# An antibody Fv against a Catenuloplanes HxlR-family regulator

The site on this DNA-binding transcriptional regulator posed a problem of mixed chemistry. Its helices presented small hydrophobic side chains, with arginines on one side and acidic residues on the other, so a binder had to cover a greasy surface while accommodating both kinds of charge.

Target sequence: MTTQDAVDQLAASVFARHCTSRGILEDVAGKWGVLALAALNGGTYRFNALRRRVDGVSEKMLAQTLQALERDGLVRRDVQATIPPRVEYSLTPFGATVAGKVVELVELIQDEVDRRNVG

Starting Fv: VH: EVQLVESGGGLVQPDGSLRLSCAVSGYYDIYKFTMNWIRQTPGKGLEWVASVNPKGSTYYNPSVKGRITISRDGSKNTFYLQMNSLRAEDTAVYYCAKTKELLVFKFLDVWGQGTLVTVSS VL: DIQLTQSPSSLSASVGDRVTITCRASKSGSGGIPILINWYQQKPGRAPKLLIYATKNLKSGVPSRFSGSGSGTDFTLTISSLQPEDFATYYCQQFEGDVGTFGQGTKVEIK

Backbone model:
């Protein structure tokens, strides 16, 4: 297999509807996926703390987003055996890599916007 | 790039007063971000002194509360630090520094050059 | 209020050495929100410069030999291979709302 064949296979996988790579990309690039991953880049959150950090998200939408990211192997859901039980969210190792790239992208965009606003 | 330029430092007697200025260049609306004052003596670390947020709420290090006031003037695009009842321990280089909010992260992204305040008997 | 304690206060190292600086918070973040540590470098006569924000994020333009890590109350800045331009004082810092707190600093000197 040549290097070009590997690139072609990856490209086809990402652009192919219903492939695993595209499903993960859609969950990451979604409105609430980007924000949830960026917040979790900073560490472990309880659900309600994360909801407050992702301004404007409903409880339902955040839960759906986290469930998708957990299914994708990016987010870990951990239920603490306390009274009452506490649910915490954190990034998996792969999720941390992806979230890091998300934060880098946002920084690049904000730096460019800041540069344009200097008169 | 936004630039911050401090001024108003100098020599002042104990129990005296001084007003520091932090001029903000460019088209930035000073009512849209948090500004901080941070000070440093030679051989000592950085010490956060005060901040003012976009809503106009002010916060102070307990060590200076009651003697120092942070303010801003949009018509001059400038932040101020009014320092009263100055003591020898207030001798320091004073920096203004802008809080950057990147998603949920806060950090000091732009610093001025500093202005020296010397309180001598 | 969260207080930050850096260790060591100073160190001597040679070019090429791996350098590790620690920052310990006096308590963990409240309300299920993690503490986020920023790292700054300051050279004599200069204003501090941001290196790392939110514990592990390298600010664009900062050399990749700098890295940050940690969680809870224990945080670390690492310089993987010390360069001549890295002899400086390093500060950790955090925000609790709009209130900032600095560590006392770590001076990195030539051996």
């Amino acid at each position: 297999m040549t290097t070009q064949d590997a690139v072609d296979q990856l490209a086809a996988s990402v652009f192919a509807r219903h492939c695993t790579s595209r499903g993960i990309l859609e969950d990451v690039a979604g409105k609430w996926g980007v924000l949830a991953l960026a917040a979790l880049n900073g560490g472990t959150y309880r659900f309600n703390a994360l909801r407050r950090r992702v301004d404007g998200v409903s409880e339902k939408m955040l839960a759906q987003t986290l469930q998708a990211l957990e299914r994708d192997g990016l987010v870990r859901r951990d239920v603490q055996a306390t009274i009452p039980p506490r649910v915490e969210y954190s990034l998996t190792p792969f999720g941390a890599t992806v979230a890091g790239k998300v934060v880098e992208l946002v920084e690049l965009i904000q730096d460019e916007v800041d540069r344009r606003n200097v008169g | 790039e936004v630039q911050l330029v401090e001024s108003g430092g100098g020599l002042v007697q104990p129990d005296g007063s001084l007003r520091l200025s932090c001029a903000v260049s460019g088209y930035y609306d000073i009512y849209k971000f948090t500004m901080n004052w941070i000070r440093q003596t030679p051989g000592k670390g950085l010490e956060w002194v005060a901040s003012v947020n976009p809503k106009g709420s002010t916060y102070y290090n307990p060590s200076v509360k009651g003697r120092i006031t942070i303010s801003r003037d949009g018509s001059k695009n400038t932040f101020y630090l009014q320092m009263n009842s100055l003591r020898a321990e207030d001798t320091a280089v004073y920096y203004c520094a802008k809080t950057k909010e990147l998603l949920v992260f806060k950090f000091l992204d732009v610093w001025g050059q500093g202005t020296l305040v010397t309180v001598s008997s | 209020d969260i207080q930050l304690t850096q260790s060591p206060s100073s160190l001597s190292a040679s070019v090429g050495d791996r350098v590790t600086i620690t920052c310990r918070a006096s308590k963990s973040g409240s309300g299920g929100i993690p503490i986020l540590i920023n790292w700054y470098q300051q050279k004599p006569g200069r204003a501090p410069k941001l290196l790392i924000y939110a514990t592990k994020n390298l600010k664009s333009g900062v050399p990749s030999r700098f890295s940050g890590s940690g969680s809870g109350t224990d945080f670390t800045l690492t310089i993987s291979s010390l360069q001549p331009e890295d002899f400086a004082t390093y500060y950790c810092q955090q925000f609790e709302g709009d209130v900032g707190t600095f560590g006392q600093g770590t001076k990195v000197e030539i051996k």

Every structure and binding outcome here came from computer modeling, and none was measured. Numbering runs sequentially along each chain rather than following an antibody scheme. Each variant was built on and compared with the current lead, initially the starting Fv.

## Heavy-chain F105→G + light-chain Y53→N

This variant was predicted to bind far worse. In CDR-H3, heavy-chain F105 had packed against target N41 and V103, while light-chain framework residue Y53 had covered target V103 and hydrogen-bonded to E107. Removing these rings probably stripped away important packing, but no reliable pose emerged.

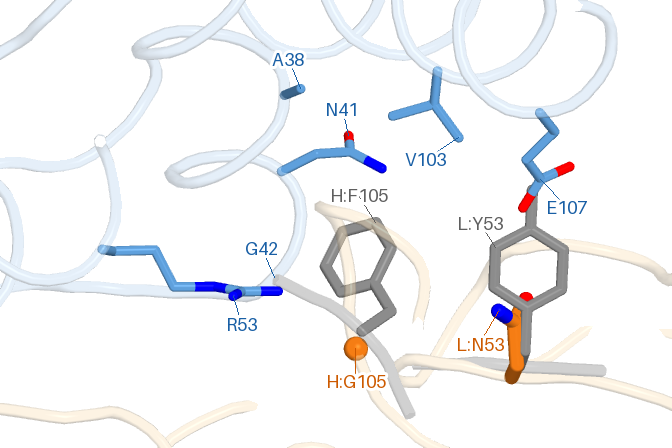
Heavy-chain F105→G + light-chain Y53→N near target N41, V103 and E107, with old side chains gray, new ones orange and target residues blue. Throughout, dashed lines are the polar contacts of just the one model drawn; only those that persist from model to model count as bonds in the text.

## Heavy-chain L102→I + light-chain L58→I

These changes were together predicted to be harmless, though no improvement. Heavy-chain I102 lay against target V106, E107 and Q110 as leucine had, and light-chain position 58 in CDR-L2 still only grazed target E107. The lead stayed.

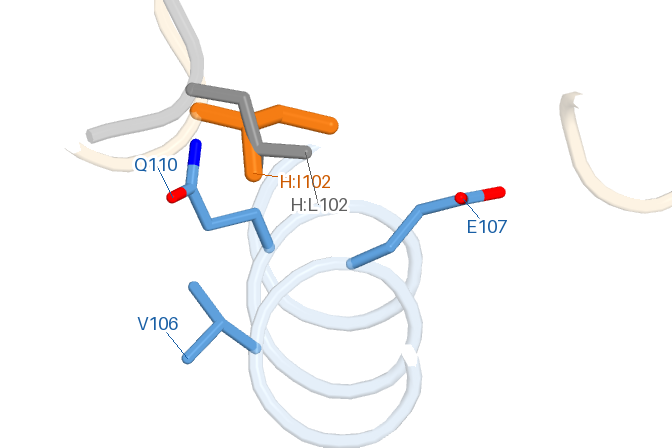
Heavy-chain L102→I beside target V106, E107 and Q110.

## Light-chain G32→D

With this CDR-L1 change, the Fv was predicted to bind better. Glycine had only skimmed the target loop around R46, whereas aspartate formed a salt bridge with that arginine. Heavy-chain L103 also gained packing on target L35 and V103. The added charge pairing plausibly outweighed some hydrogen bonds lost elsewhere, and this variant became the current lead.

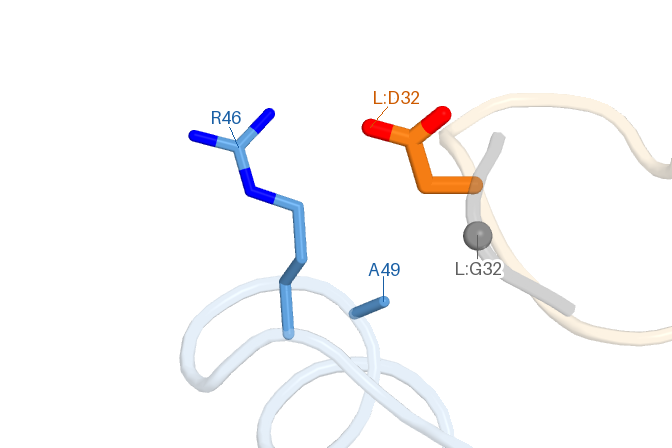
Light-chain G32→D near target R46 and A49.

## Heavy-chain L102→I + light-chain D32→W

The pair made a poorer predicted binder. Light-chain W32 rested against target R46 but could not replace the salt bridge, and heavy-chain I102 kept target E107 while losing V106. Because this isoleucine had been tolerated earlier, the missing charge was the likelier cause.

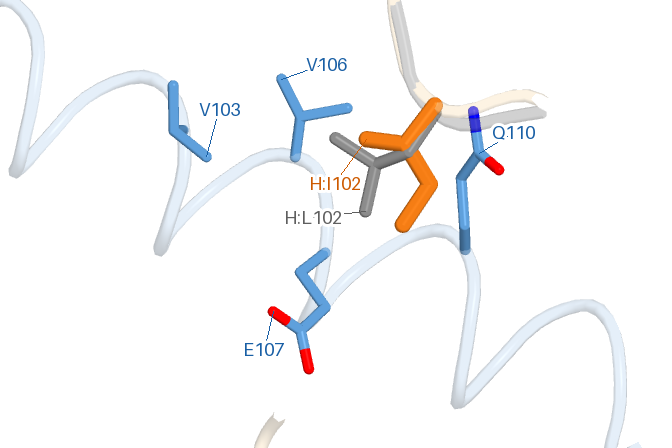
Heavy-chain L102→I among target V103, V106, E107 and Q110.

## Light-chain I33→N + N57→L

Predicted binding was far worse for this variant. Light-chain I33 had packed on target A49, while light-chain N57 had lightly brushed target N41 and V103. Making the CDR-L1 hydrophobe polar may have been costly, but without a trustworthy pose the contacts could not settle the cause.

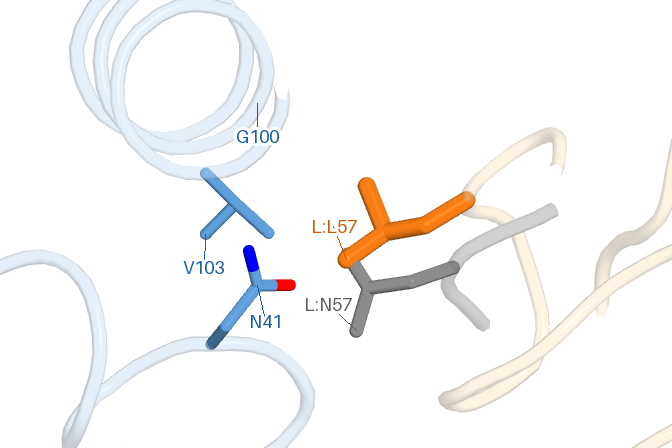
Light-chain N57→L near target N41, G100 and V103.

## Heavy-chain E101→K + light-chain S30→P

This combination was predicted to be helpful and became the current lead. Direct contacts did not explain the gain: heavy-chain position 101 still only grazed target Q110, and light-chain position 30 made no lasting contact. Lysine may have suited the nearby acidic helix, or proline may have stiffened CDR-L1.

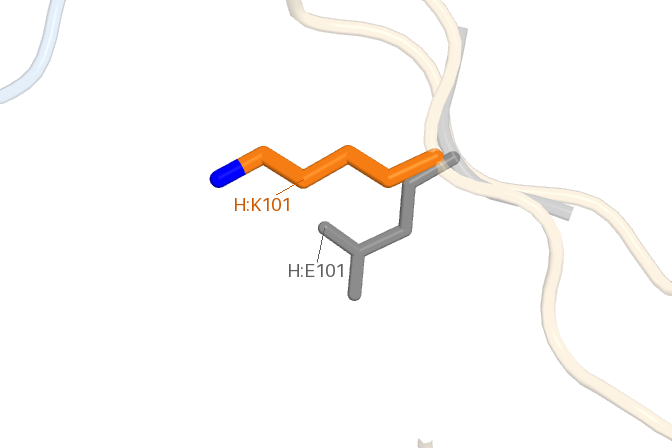
Heavy-chain E101→K, with no target residue close enough to draw.

## Light-chain Y53→N

On its own, this change was predicted to be very harmful. Tyrosine had packed on target V103 and E107 and hydrogen-bonded to the latter; asparagine held neither. Heavy-chain L103 also lost target L35 and V103. The ring apparently supplied reach and nonpolar surface that a short amide lacked.

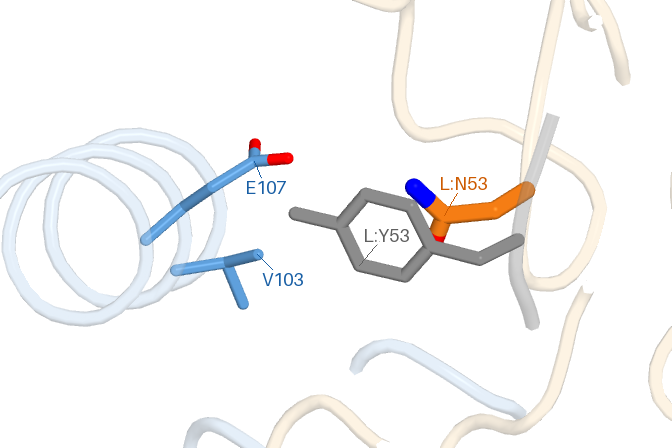
Light-chain Y53→N beside target V103 and E107.

## Heavy-chain L103→I

The isoleucine variant was predicted to bind worse. Leucine had nestled among target V34, L35, A38, V103 and V106. Its isomer lost V34, and neighboring heavy-chain V104 lost target A38. Branching nearer the backbone seemed to fit this hydrophobic patch less well.

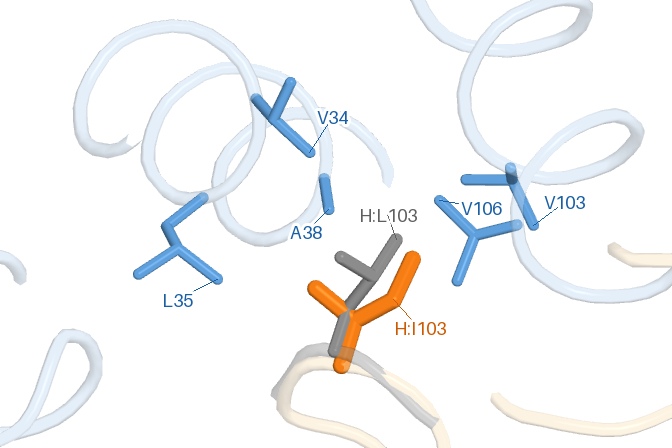
Heavy-chain L103→I among target V34, L35, A38, V103 and V106.

## Heavy-chain F105→M

Methionine here gave a poorer predicted binder. Phenylalanine had spanned target A38 and V103, but methionine reached only V103, which heavy-chain L103 no longer packed against. New polar contacts with target E107 and D111 did not compensate, suggesting that the broad ring filled this space better than a flexible chain.

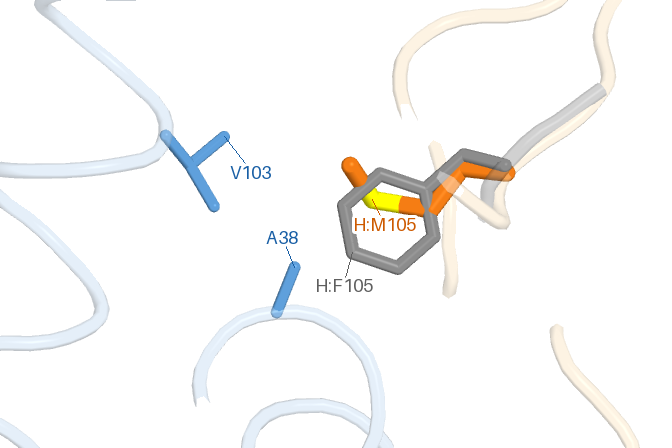
Heavy-chain F105→M beside target A38 and V103.

## Heavy-chain V104→T + light-chain G31→N

Together these changes were predicted to be harmful. Heavy-chain T104 stayed on target R53 and gained a backbone hydrogen bond there, but gave up valine's packing on A38 and A39. Light-chain N31 kept glycine's backbone hydrogen bond to target R52. Lost nonpolar contact was the more evident cost, though neither change was tested alone.

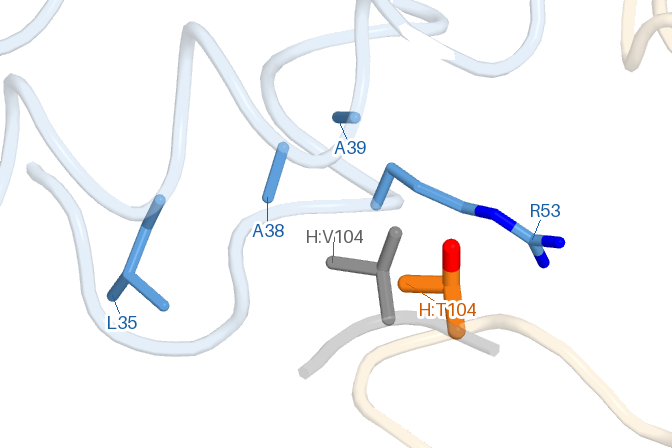
Heavy-chain V104→T near target L35, A38, A39 and R53.

## Light-chain P30→S + D32→G

Restoring these starting residues was predicted to weaken binding. Light-chain D32 had by now paired with target R46 and R86, whereas glycine offered only a hydrogen bond between backbones at R46. CDR-H3 packing also thinned. Light-chain position 30 made no stable contact either way, so the result again pointed toward the aspartate.

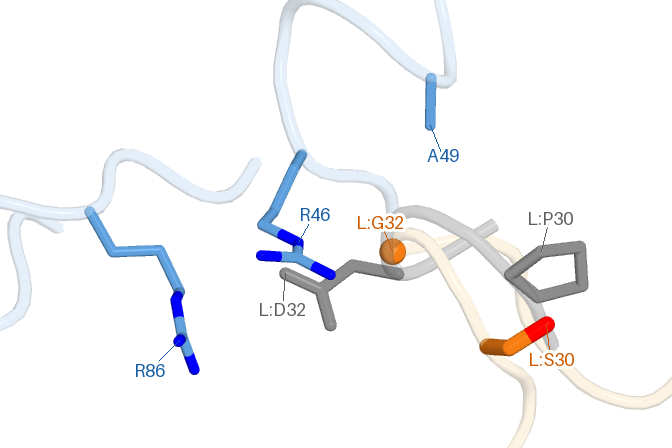
Light-chain P30→S + D32→G near target R46, A49 and R86.

## Heavy-chain Y28→N + light-chain K59→N

The variant was predicted to bind worse. In CDR-H1, heavy-chain N28 hydrogen-bonded to the backbone of target N117 and V118, where tyrosine had made little contact. Light-chain N59, however, lost lysine's salt bridges to target E107 and D111. That probably mattered more, even though heavy-chain K100 shifted from target D114 to those acids.

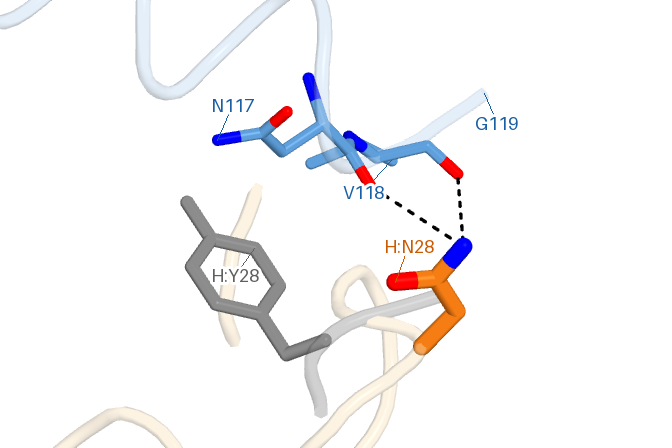
Heavy-chain Y28→N near target N117, V118 and G119, with the old binder laid onto the new pose.

## Heavy-chain K101→L + L103→E

This was a far poorer predicted binder. Heavy-chain position 101 remained marginal beside target Q110. Heavy-chain E103 hydrogen-bonded to target Q110 and kept L35 and V106, but lost V34, A38 and V103. Placing a carboxylate in a hydrophobic patch was the likely penalty, perhaps compounded by removing the lysine.

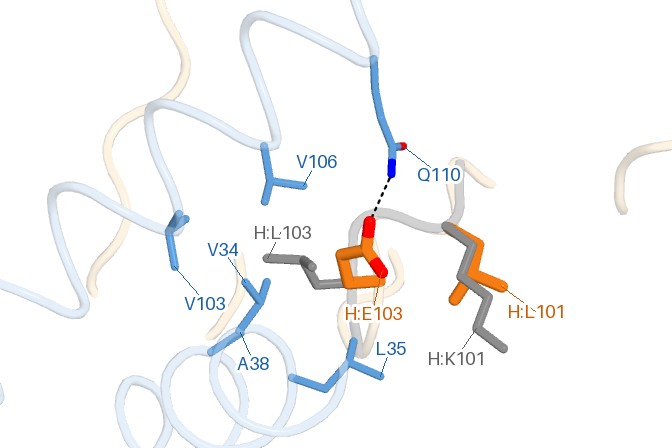
Heavy-chain K101→L + L103→E near target V34, L35, A38, V103, V106 and Q110.

## Heavy-chain V104→D + light-chain D32→M

The modeled Fv bound far worse with this pair, and its pose was too uncertain to read. Heavy-chain V104 had packed on target A38, A39 and R53, and light-chain D32 had paired with target R46 and R86. Charge beside the alanines and its absence beside the arginines could each have hurt.

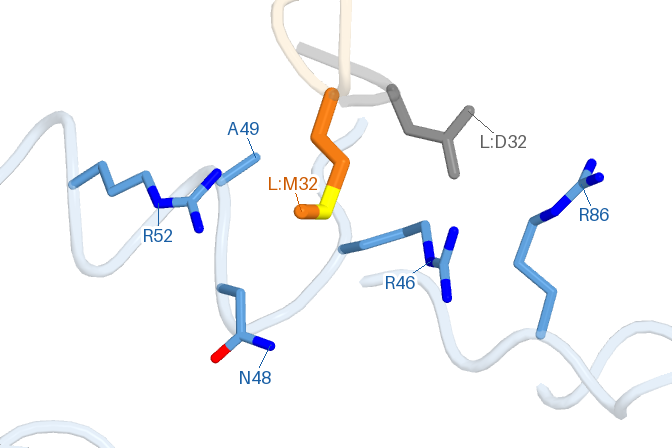
Light-chain D32→M near target R46, R52 and R86.

## Heavy-chain Y28→S + light-chain G31→Y

These changes were predicted to be neutral, leaving the lead in place. Heavy-chain S28 lost tyrosine's faint contact with target D114 and N117, while light-chain Y31 exchanged a backbone hydrogen bond to target R52 for packing against it. Both positions seemed tolerant, unless their effects canceled.

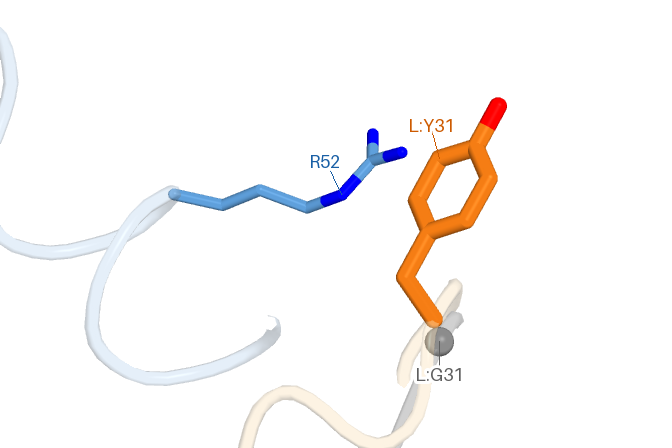
Light-chain G31→Y beside target R52.

## Light-chain L58→F

Phenylalanine here was predicted to be harmful. Like leucine, it scarcely reached target E107, so the contacts offered no explanation. The larger ring may have disturbed CDR-L2 itself.

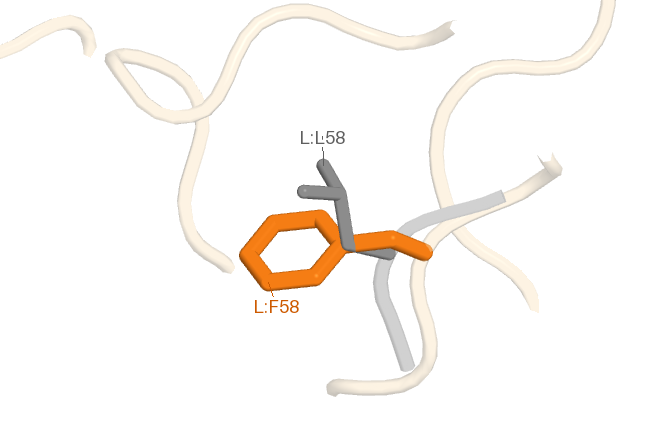
Light-chain L58→F, with no target residue close enough to draw.

## Light-chain G31→D + N57→F

This variant was predicted to bind better and became the current lead. Light-chain D31 replaced a backbone hydrogen bond to target R52 with a salt bridge and packed on A49. Light-chain F57 traded a hydrogen bond to target N41 for packing on N41 and V103. Heavy-chain V104 also gained target V54, while light-chain L36 lost target G42. Both changes looked chemically well matched, but their contributions were not separated.

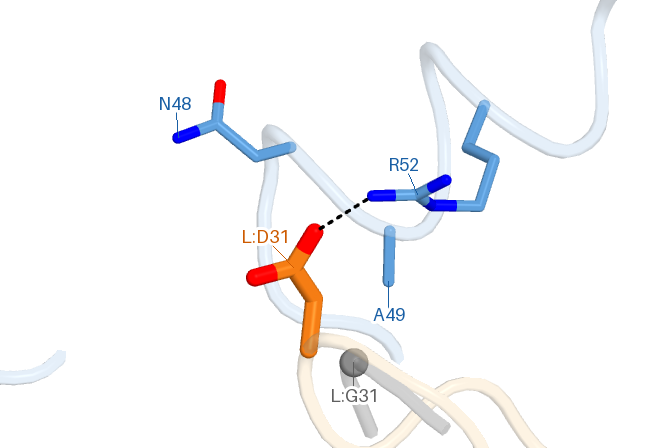
Light-chain G31→D near target N48, A49 and R52.

## The final design and the target's preferences

The best design carried heavy-chain E101→K and light-chain S30→P + G31→D + G32→D + N57→F. It was predicted to bind far better than the starting Fv, with a confidently modeled interface.

Final Fv: VH: EVQLVESGGGLVQPDGSLRLSCAVSGYYDIYKFTMNWIRQTPGKGLEWVASVNPKGSTYYNPSVKGRITISRDGSKNTFYLQMNSLRAEDTAVYYCAKTKKLLVFKFLDVWGQGTLVTVSS VL: DIQLTQSPSSLSASVGDRVTITCRASKSGPDDIPILINWYQQKPGRAPKLLIYATKFLKSGVPSRFSGSGSGTDFTLTISSLQPEDFATYYCQQFEGDVGTFGQGTKVEIK

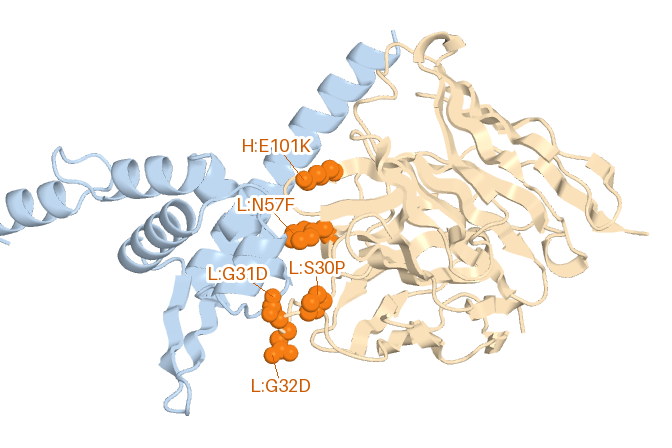
The whole final complex, with the target pale blue, the binder pale orange and side chains that differ from the start as orange spheres.

At the center, the predictions favored closely fitting hydrophobes: heavy-chain L103 among target V34, L35, A38, V103 and V106, heavy-chain V104 over target A38 and A39, and heavy-chain F105 across target A38 and V103. Light-chain Y53 added an important ring and hydrogen bond at target V103 and E107.

On the flanks, they favored complementary charge. Light-chain D32, which paired with target R86 in the final model, had the clearest support. Light-chain D31 facing target R52, and light-chain K59 facing target E107 and D111, were supported only by combined changes, as were light-chain F57 and I33. Heavy-chain K100 paired with target D114 but was never varied.

The predictions argued against polar or charged residues in the hydrophobic center, shrinking its aromatic rings, neutralizing the flanking salt bridges, or enlarging light-chain L58. Even isoleucine for heavy-chain L103 was disfavored, suggesting that shape mattered along with hydrophobicity.